Engineer: The target is a DUF1573 domain-containing protein from unclassified Alistipes: MHGSTDTLRFGRLGSGEIAVLRFQLENTSAKPLVILSTQRSCGCISLDHDAQPLAPGQARTLEMTFDSRGEYGWQLKRMDLILSGAQKPLRIFVEADIE

The starting binder is a nanobody: QVQLVESGGGPVEAGGSLRLSCAASGRNLDRYSFAWFRQAPGKEREFLSVLYPGGDRYSIADSVKGRFTMSRDPAKITVYLQMNGLKPEDTAVYYCAAGVTGGGRGARRPERYDDWGQGTQVTVSS

Modelled complex:
């Protein structure tokens, strides 16, 4: 991720590609972290997650999928992760340039 | 120039899984994209997937979405294609290819890849 953990940059894609980007989610808190749900700005993005708690100090590799069918030009999408014990969602942006 | 050697093909029952390997050797391997293509008898070469430099990002063709995934050995330049839920229509020769591509539509075109392996046969029985 470019200098920030809140943006996943897919780069240039051809329309119709199903792109996958692997990234790390780290629990920097003192309590177990659970992804309770996700909310997304577009059905074109999805995150594979389960309800298994992430222990304090641990990290988990997640995969963000971008389905670029029907998309053209610069795209900025948003996914909010609803986390256990958190007051605010963790907001992840997904950026791609579709040609 | 990059030399590529595929392995891991063979016969498999429908519903089964295979993991294809592509061992790469050459200079500046970290600058290359690596792709998998397949070619069934009498058909055109079909794009399956591309792994971009760095290894954290790949694209997969819609036709194999949810069944095939791509990865890399972080210690070596060996690229993998994990194939699950295999069907008779997956029977083909599978090719690994390497090129310097910037992504986009060009990444799916065979002519954008300079170096190719010899191919490995996958045969899925019903």
């Amino acid at each position: 991720m470019h200098g920030s953990t809140d943006t996943l940059r897919f780069g240039r894609l051809g329309s119709g590609e199903i792109a996958v980007l692997r990234f790390q989610l780290e629990n920097t808190s003192a309590k177990p972290l659970v992804i309770l749900s996700t909310q997304r700005s577009c059905g074109c993005i999805s995150l594979d997650h389960d309800a298994q708690p992430l222990a304090p100090g641990q990290a988990r590799t997640l995969e963000m999928t971008f389905d670029s069918r029907g998309e053209y030009g610069w795209q900025l999408k948003r996914m909010d992760l609803i986390l256990s014990g958190a007051q605010k969602p963790l907001r992840i942006f997904v950026e791609a340039d579709i040609e | 120039q990059v030399q590529l050697v595929e392995s891991g093909g063979g016969p498999v029952e429908a519903g089964g899984s295979l993991r294809l390997s592509c061992a790469a050797s050459g200079r500046n391997l970290d600058r290359y994209s690596f792709a998998w293509f397949r070619q069934a008898p009498g058909k055109e070469r079909e794009f399956l997937s591309v792994l971009y430099p760095g290894g954290d990002r790949y694209s997969i063709a819609d036709s194999v979405k949810g069944r095939f995934t791509m990865s890399r050995d972080p210690a070596k330049i060996t690229v993998y294609l994990q194939m699950n839920g295999l069907k008779p229509e997956d029977t083909a020769v599978y090719y690994c290819a390497a090129g310097v591509t910037g992504g986009g539509r060009g990444a799916r075109r065979p002519e954008r890849y300079d170096d190719w392996g010899q191919g490995t046969q996958v045969t899925v029985s019903s």

Where does it sit?

Analyst: Along a target strand running from I18 to R22, and against nearby F10, R12 and E17. Binder D56 and Y58 in CDR2, plus framework I60, pair backbone to backbone with target R22, V20 and I18. Numbering is sequential along each chain, not by antibody convention. All structures and binding effects here are computed predictions, not experimental findings.

Engineer: The start is our incumbent, the best design so far. True or false: Y52M+S59K makes it a weaker binder.

Analyst: True, it is predicted to become much weaker. In CDR2, S59 hydrogen-bonds to and rests against target E17, which binder Y52 only grazes. Both hydroxyls disappear, and the variant has no reliable placement, so the blame can't be divided.

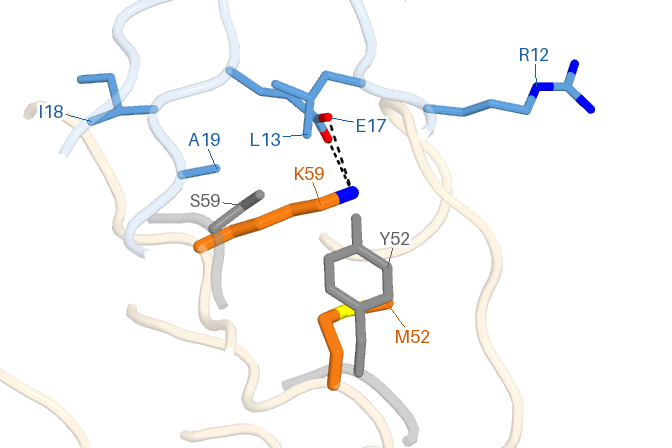
Y52M+S59K near target R12, E17 and I18, with old side chains gray, new ones orange and target residues blue. Only one of the repeated predictions is pictured each time, with dashes for its possible hydrogen bonds; only those that persist from model to model count as bonds in the text.

Engineer: Is binding gained or reduced with Y58H?

Analyst: Reduced, sharply, in the prediction. Binder Y58 lies against target V20 while their backbones pair. With histidine, no dependable pose emerges. Its smaller, more polar ring may cover valine poorly.

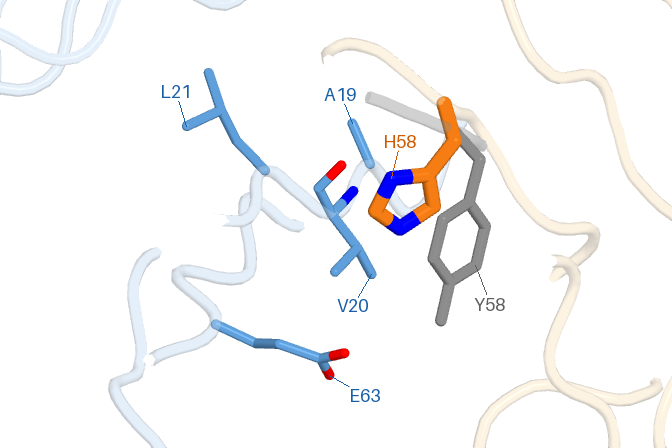
Y58H, laid onto the incumbent's pose, near target A19, V20 and L21.

Engineer: Does R57Y+S59R strengthen or weaken the complex?

Analyst: It greatly weakens the modelled complex. Binder R57 leans on target F10 and L21 and hydrogen-bonds to the F10 backbone, while binder S59 engages target E17. The new contacts are uncertain. A rigid ring and a long arginine might crowd the paired strands, but neither change is isolated.

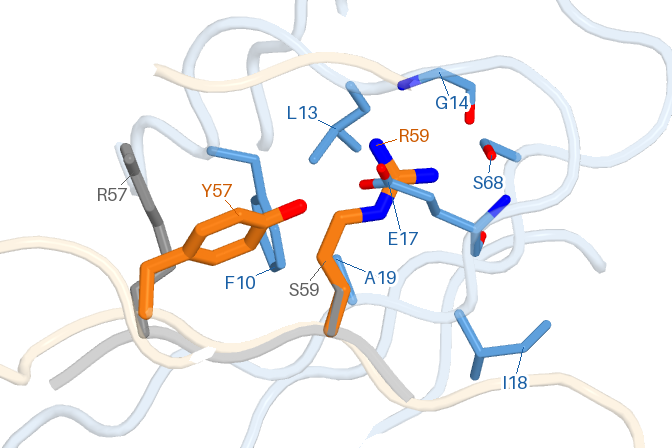
R57Y+S59R, overlaid on the incumbent's pose, near target F10, L13 and E17.

Engineer: I'm tempted to drop Y58D from the panel. Would that mean missing a better binder?

Analyst: No, drop it; predicted binding declines steeply. A short, charged side chain replaces the ring covering target V20, and the binder can't be placed confidently. Like histidine, aspartate could still make the backbone bond, which suggests the tyrosine side chain itself matters.

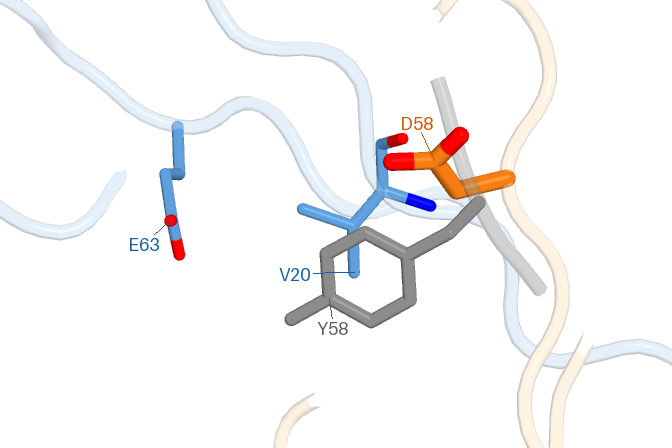
Y58D, laid onto the incumbent's pose, near target V20 and E63.

Engineer: True or false: Y52K+S59I weakens binding.

Analyst: True, it is computed to be weaker. Lysine might seem a good partner for target E17, but isoleucine cannot replace the serine's hydrogen bond to that glutamate. Without a trustworthy pose, nothing shows that a compensating salt bridge forms.

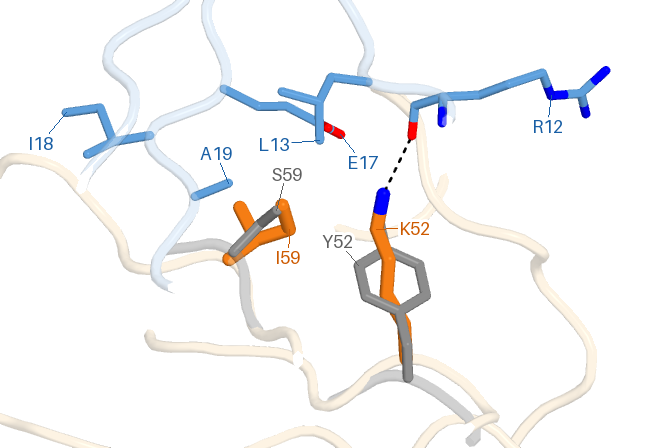
Y52K+S59I beside target R12, E17 and A19.

Engineer: Is binding gained or reduced with Y52N+S59N?

Analyst: Reduced, by a wide predicted margin. Both binder positions by target E17 become amides, and the arrangement turns uncertain. Asparagine can hydrogen-bond, so polarity alone seems insufficient for this pair; size and geometry may count too.

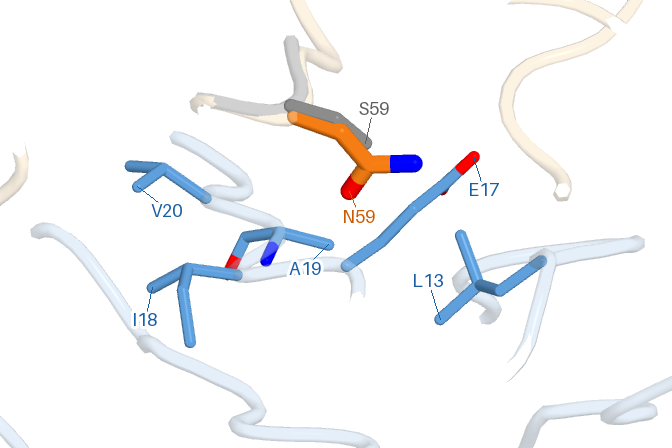
S59N, overlaid on the incumbent's pose, near target E17, I18 and A19.

Engineer: Does G104A strengthen or weaken the complex?

Analyst: It weakens the predicted complex severely. G104, in CDR3, shares a backbone hydrogen bond with target R12, whereas the alanine variant finds no convincing pose. Glycine allows close approaches and unusual backbone angles, and even a methyl group could interfere with either.

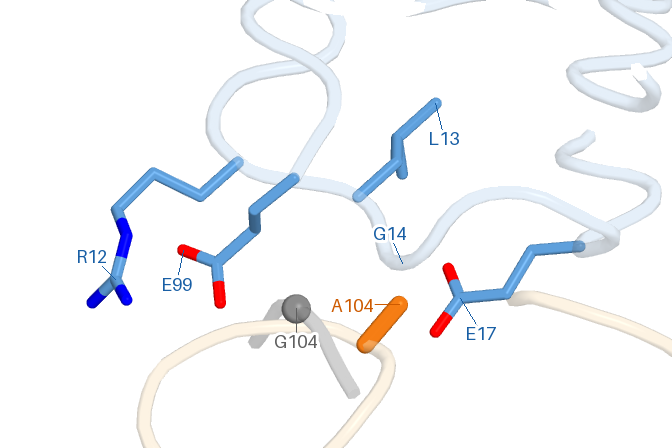
G104A, laid onto the incumbent's pose, near target R12, G14 and E99.

Engineer: Would dropping S33A+R105K mean missing a better binder?

Analyst: No, expected binding falls a long way. S33 in CDR1 has no steady target contact, and R105 in CDR3 only brushes target G14, S15, Y72 and E99. The variant's placement is unresolved, and those faint contacts don't explain the loss.

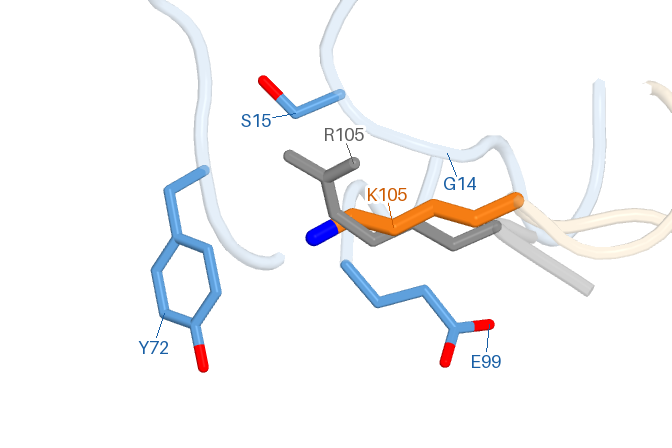
R105K near target G14, S15, Y72 and E99.

Engineer: True or false: S59D+R105N makes a weaker binder.

Analyst: True, far weaker by prediction. Aspartate would put a negative charge where serine bonds to target E17, and asparagine removes a positive charge near target E99. Repulsion is plausible, though there is no reliable pose to support it.

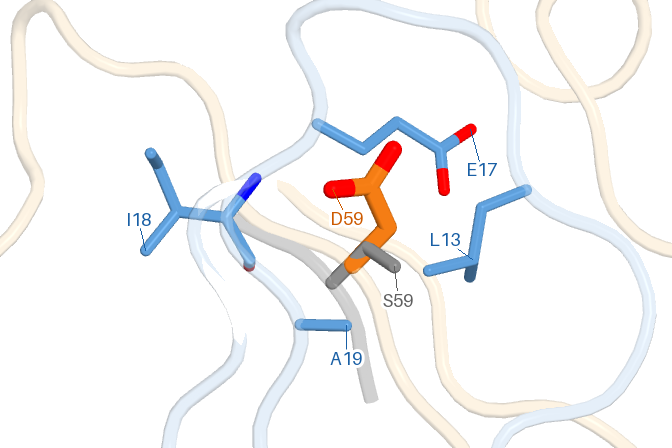
S59D, overlaid on the incumbent's pose, near target L13, E17 and A19.

Engineer: Is binding gained or reduced with R57I?

Analyst: Gained, and the predicted gain is large. Isoleucine gives up arginine's hydrogen bond to the target F10 backbone but stays against F10 and L21. A compact hydrocarbon probably suits that nonpolar patch better than a charged side chain. Elsewhere, binder Y52 gains a hydrogen bond to target E17, while binder S59 loses its packing there. Binder K65 loses a salt bridge to target D67, and binder G104 its bond to target R12. The R57I design becomes the incumbent.

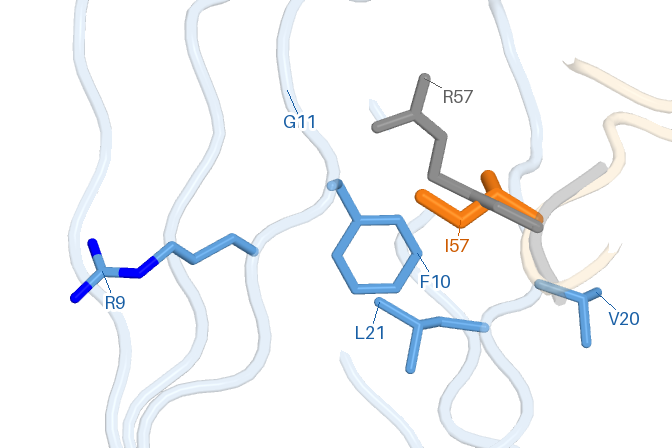
R57I beside target F10, V20 and L21.

Engineer: On that background, does Y52K+Y58F strengthen or weaken the complex?

Analyst: It weakens the computed complex greatly. Binder Y52 now bonds to target E17, and binder Y58 covers target V20 and R22. The variant lacks both hydroxyls and has no credible pose. Phenylalanine keeps the ring, but this step can't tell us whether it is tolerated alone.

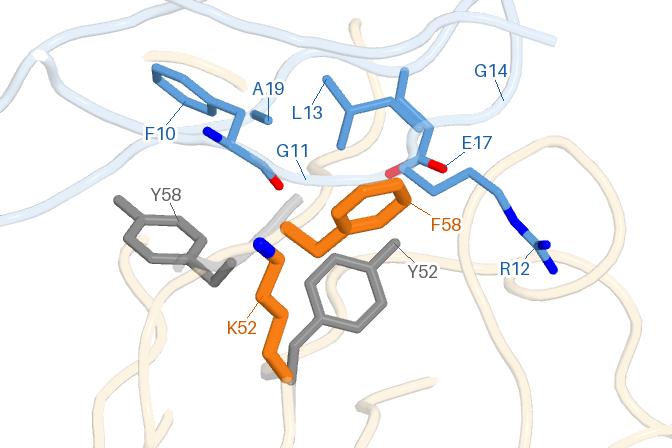
Y52K+Y58F, laid onto the incumbent's pose, near target R12, E17 and A19.

Engineer: I'm inclined to leave out S59E. Would I miss a better binder?

Analyst: No, predicted binding drops heavily. This step isolates the serine that hydrogen-bonds to target E17. The new contacts are unknown, but glutamate adds length and a like charge. Since variants with positive and neutral replacements also lose, limited room may be the shared problem.

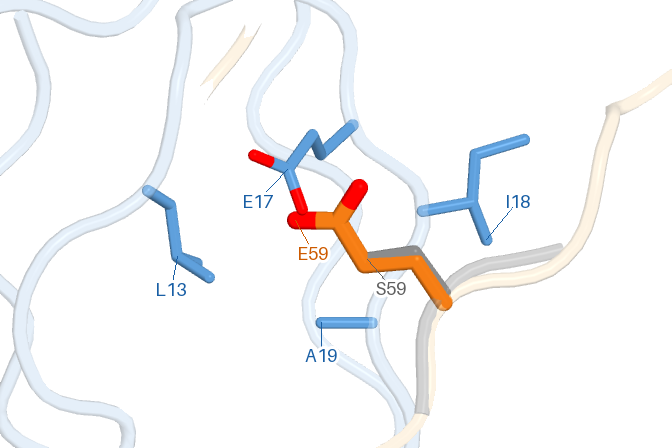
S59E, overlaid on the incumbent's pose, near target E17, I18 and A19.

Engineer: True or false: D56N+G103Q makes the nanobody a weaker binder.

Analyst: False, it is predicted to become stronger. Binder N56 keeps the backbone pairing with target R22. In CDR3, G103 only skims target R12 and E17, whereas Q103 hydrogen-bonds to the backbones of target F10 and R12, and its own backbone bonds to R12.

Binder S59 also regains its packing against target E17 and bonds to the target I18 backbone, and binder K65 recovers its salt bridge. Glutamine's reach is an attractive explanation, but the changes arrive together. Both join the incumbent.

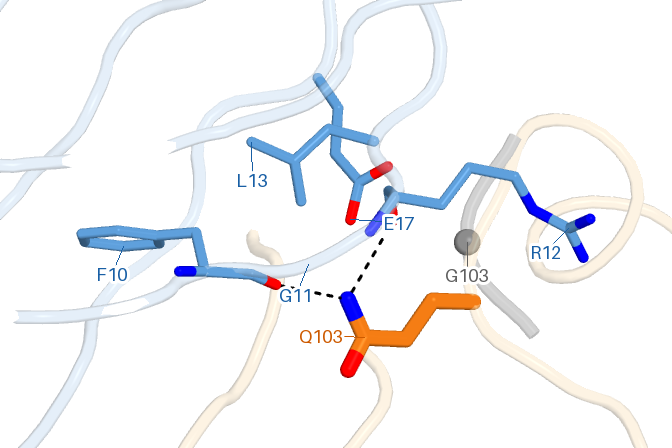
G103Q beside target F10, G11 and R12.

Engineer: Is binding gained or reduced with G102R+R108L?

Analyst: Gained, according to the prediction. In CDR3, R108 has only glancing contact with target G16, E17 and I18, while L108 settles against E17, perhaps along its hydrocarbon portion. Binder G102 has no steady contact, and R102 sits near target R12, a like charge that doesn't explain a gain. Binder S59 loses its bond to target I18, and binder K65 its salt bridge. Neither change can take sole credit, and both carry forward.

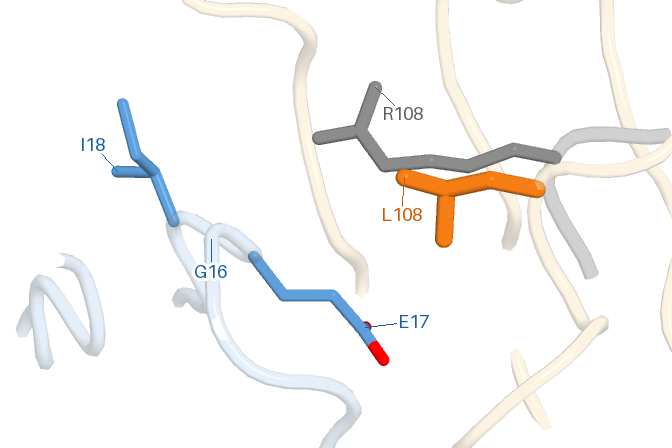
R108L beside target G16, E17 and I18.

Engineer: Does I57W+S59I strengthen or weaken the complex?

Analyst: It substantially weakens the modelled complex. Tryptophan adds target L13 and A19 to the existing F10 and L21 contacts, and binder I59 presses against target E17, I18 and A19. But E17 loses its hydrogen bonds from binder positions 52 and 59, and binder Y58 comes off target R22. Wider packing apparently fails to repay those losses.

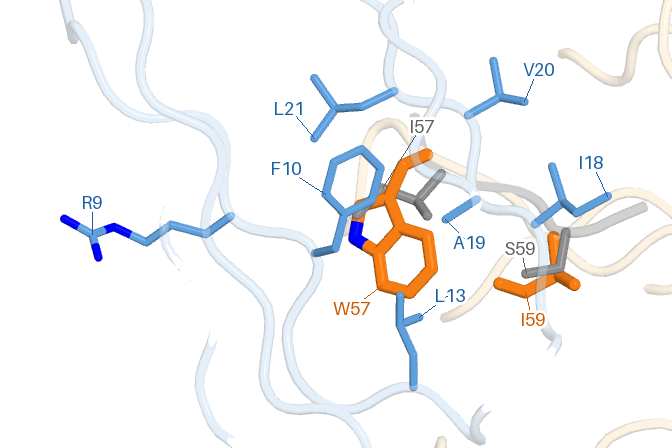
I57W+S59I among target F10, L13, I18, A19 and L21.

Engineer: I'm tempted to drop I57R+R105K. Would that cost us a better binder?

Analyst: No, drop it; computed binding declines sharply. Binder R57 still touches target F10 and L21 and adds hydrogen bonds to the F10 and R12 backbones, but binder Q103 loses its bond to F10, possibly through competition. Binder R105 has a backbone bond to target E99, whereas K105 merely grazes target G14 and E99. This fits the earlier preference for isoleucine, though the lysine may contribute.

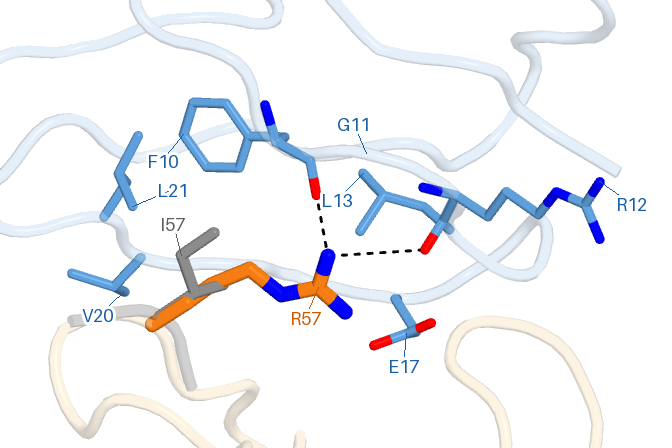
I57R near target F10, R12 and L21.

Engineer: Which design comes out best overall?

Analyst: The one carrying D56N+R57I+G102R+G103Q+R108L. It is predicted to bind far better than the start, with moderate confidence in its interface. Its sequence is: QVQLVESGGGPVEAGGSLRLSCAASGRNLDRYSFAWFRQAPGKEREFLSVLYPGGNIYSIADSVKGRFTMSRDPAKITVYLQMNGLKPEDTAVYYCAAGVTRQGRGALRPERYDDWGQGTQVTVSS

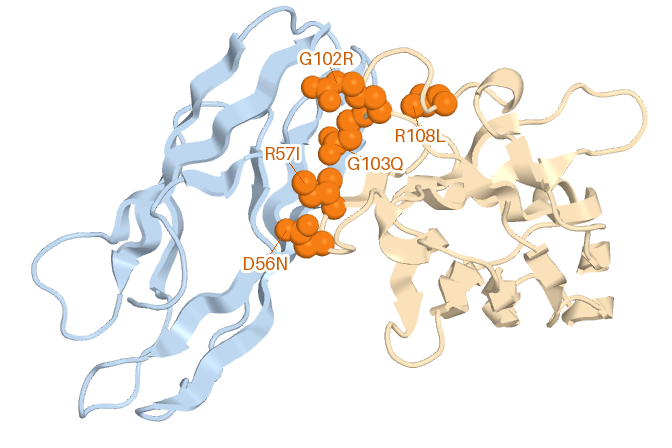
The whole final complex, with the target pale blue, the binder pale orange and side chains that differ from the start as orange spheres.

Engineer: What does this target want from a binder?

Analyst: The predictions favor backbone pairing from binder positions 56, 58 and 60 to target R22, V20 and I18, with a salt bridge from binder D62 to target R69. They favor a compact hydrophobe at 57 against target F10 and L21, tyrosine at 58 over target V20, and the hydroxyls of binder Y52 and S59 facing target E17. In CDR3 they favor glycine at 104 beside target R12 and, on evidence from paired changes only, glutamine at 103 and leucine at 108.

They argue against arginine at 57, histidine or aspartate at 58, larger residues at 59, and added bulk that costs the hydrogen bonds to target E17.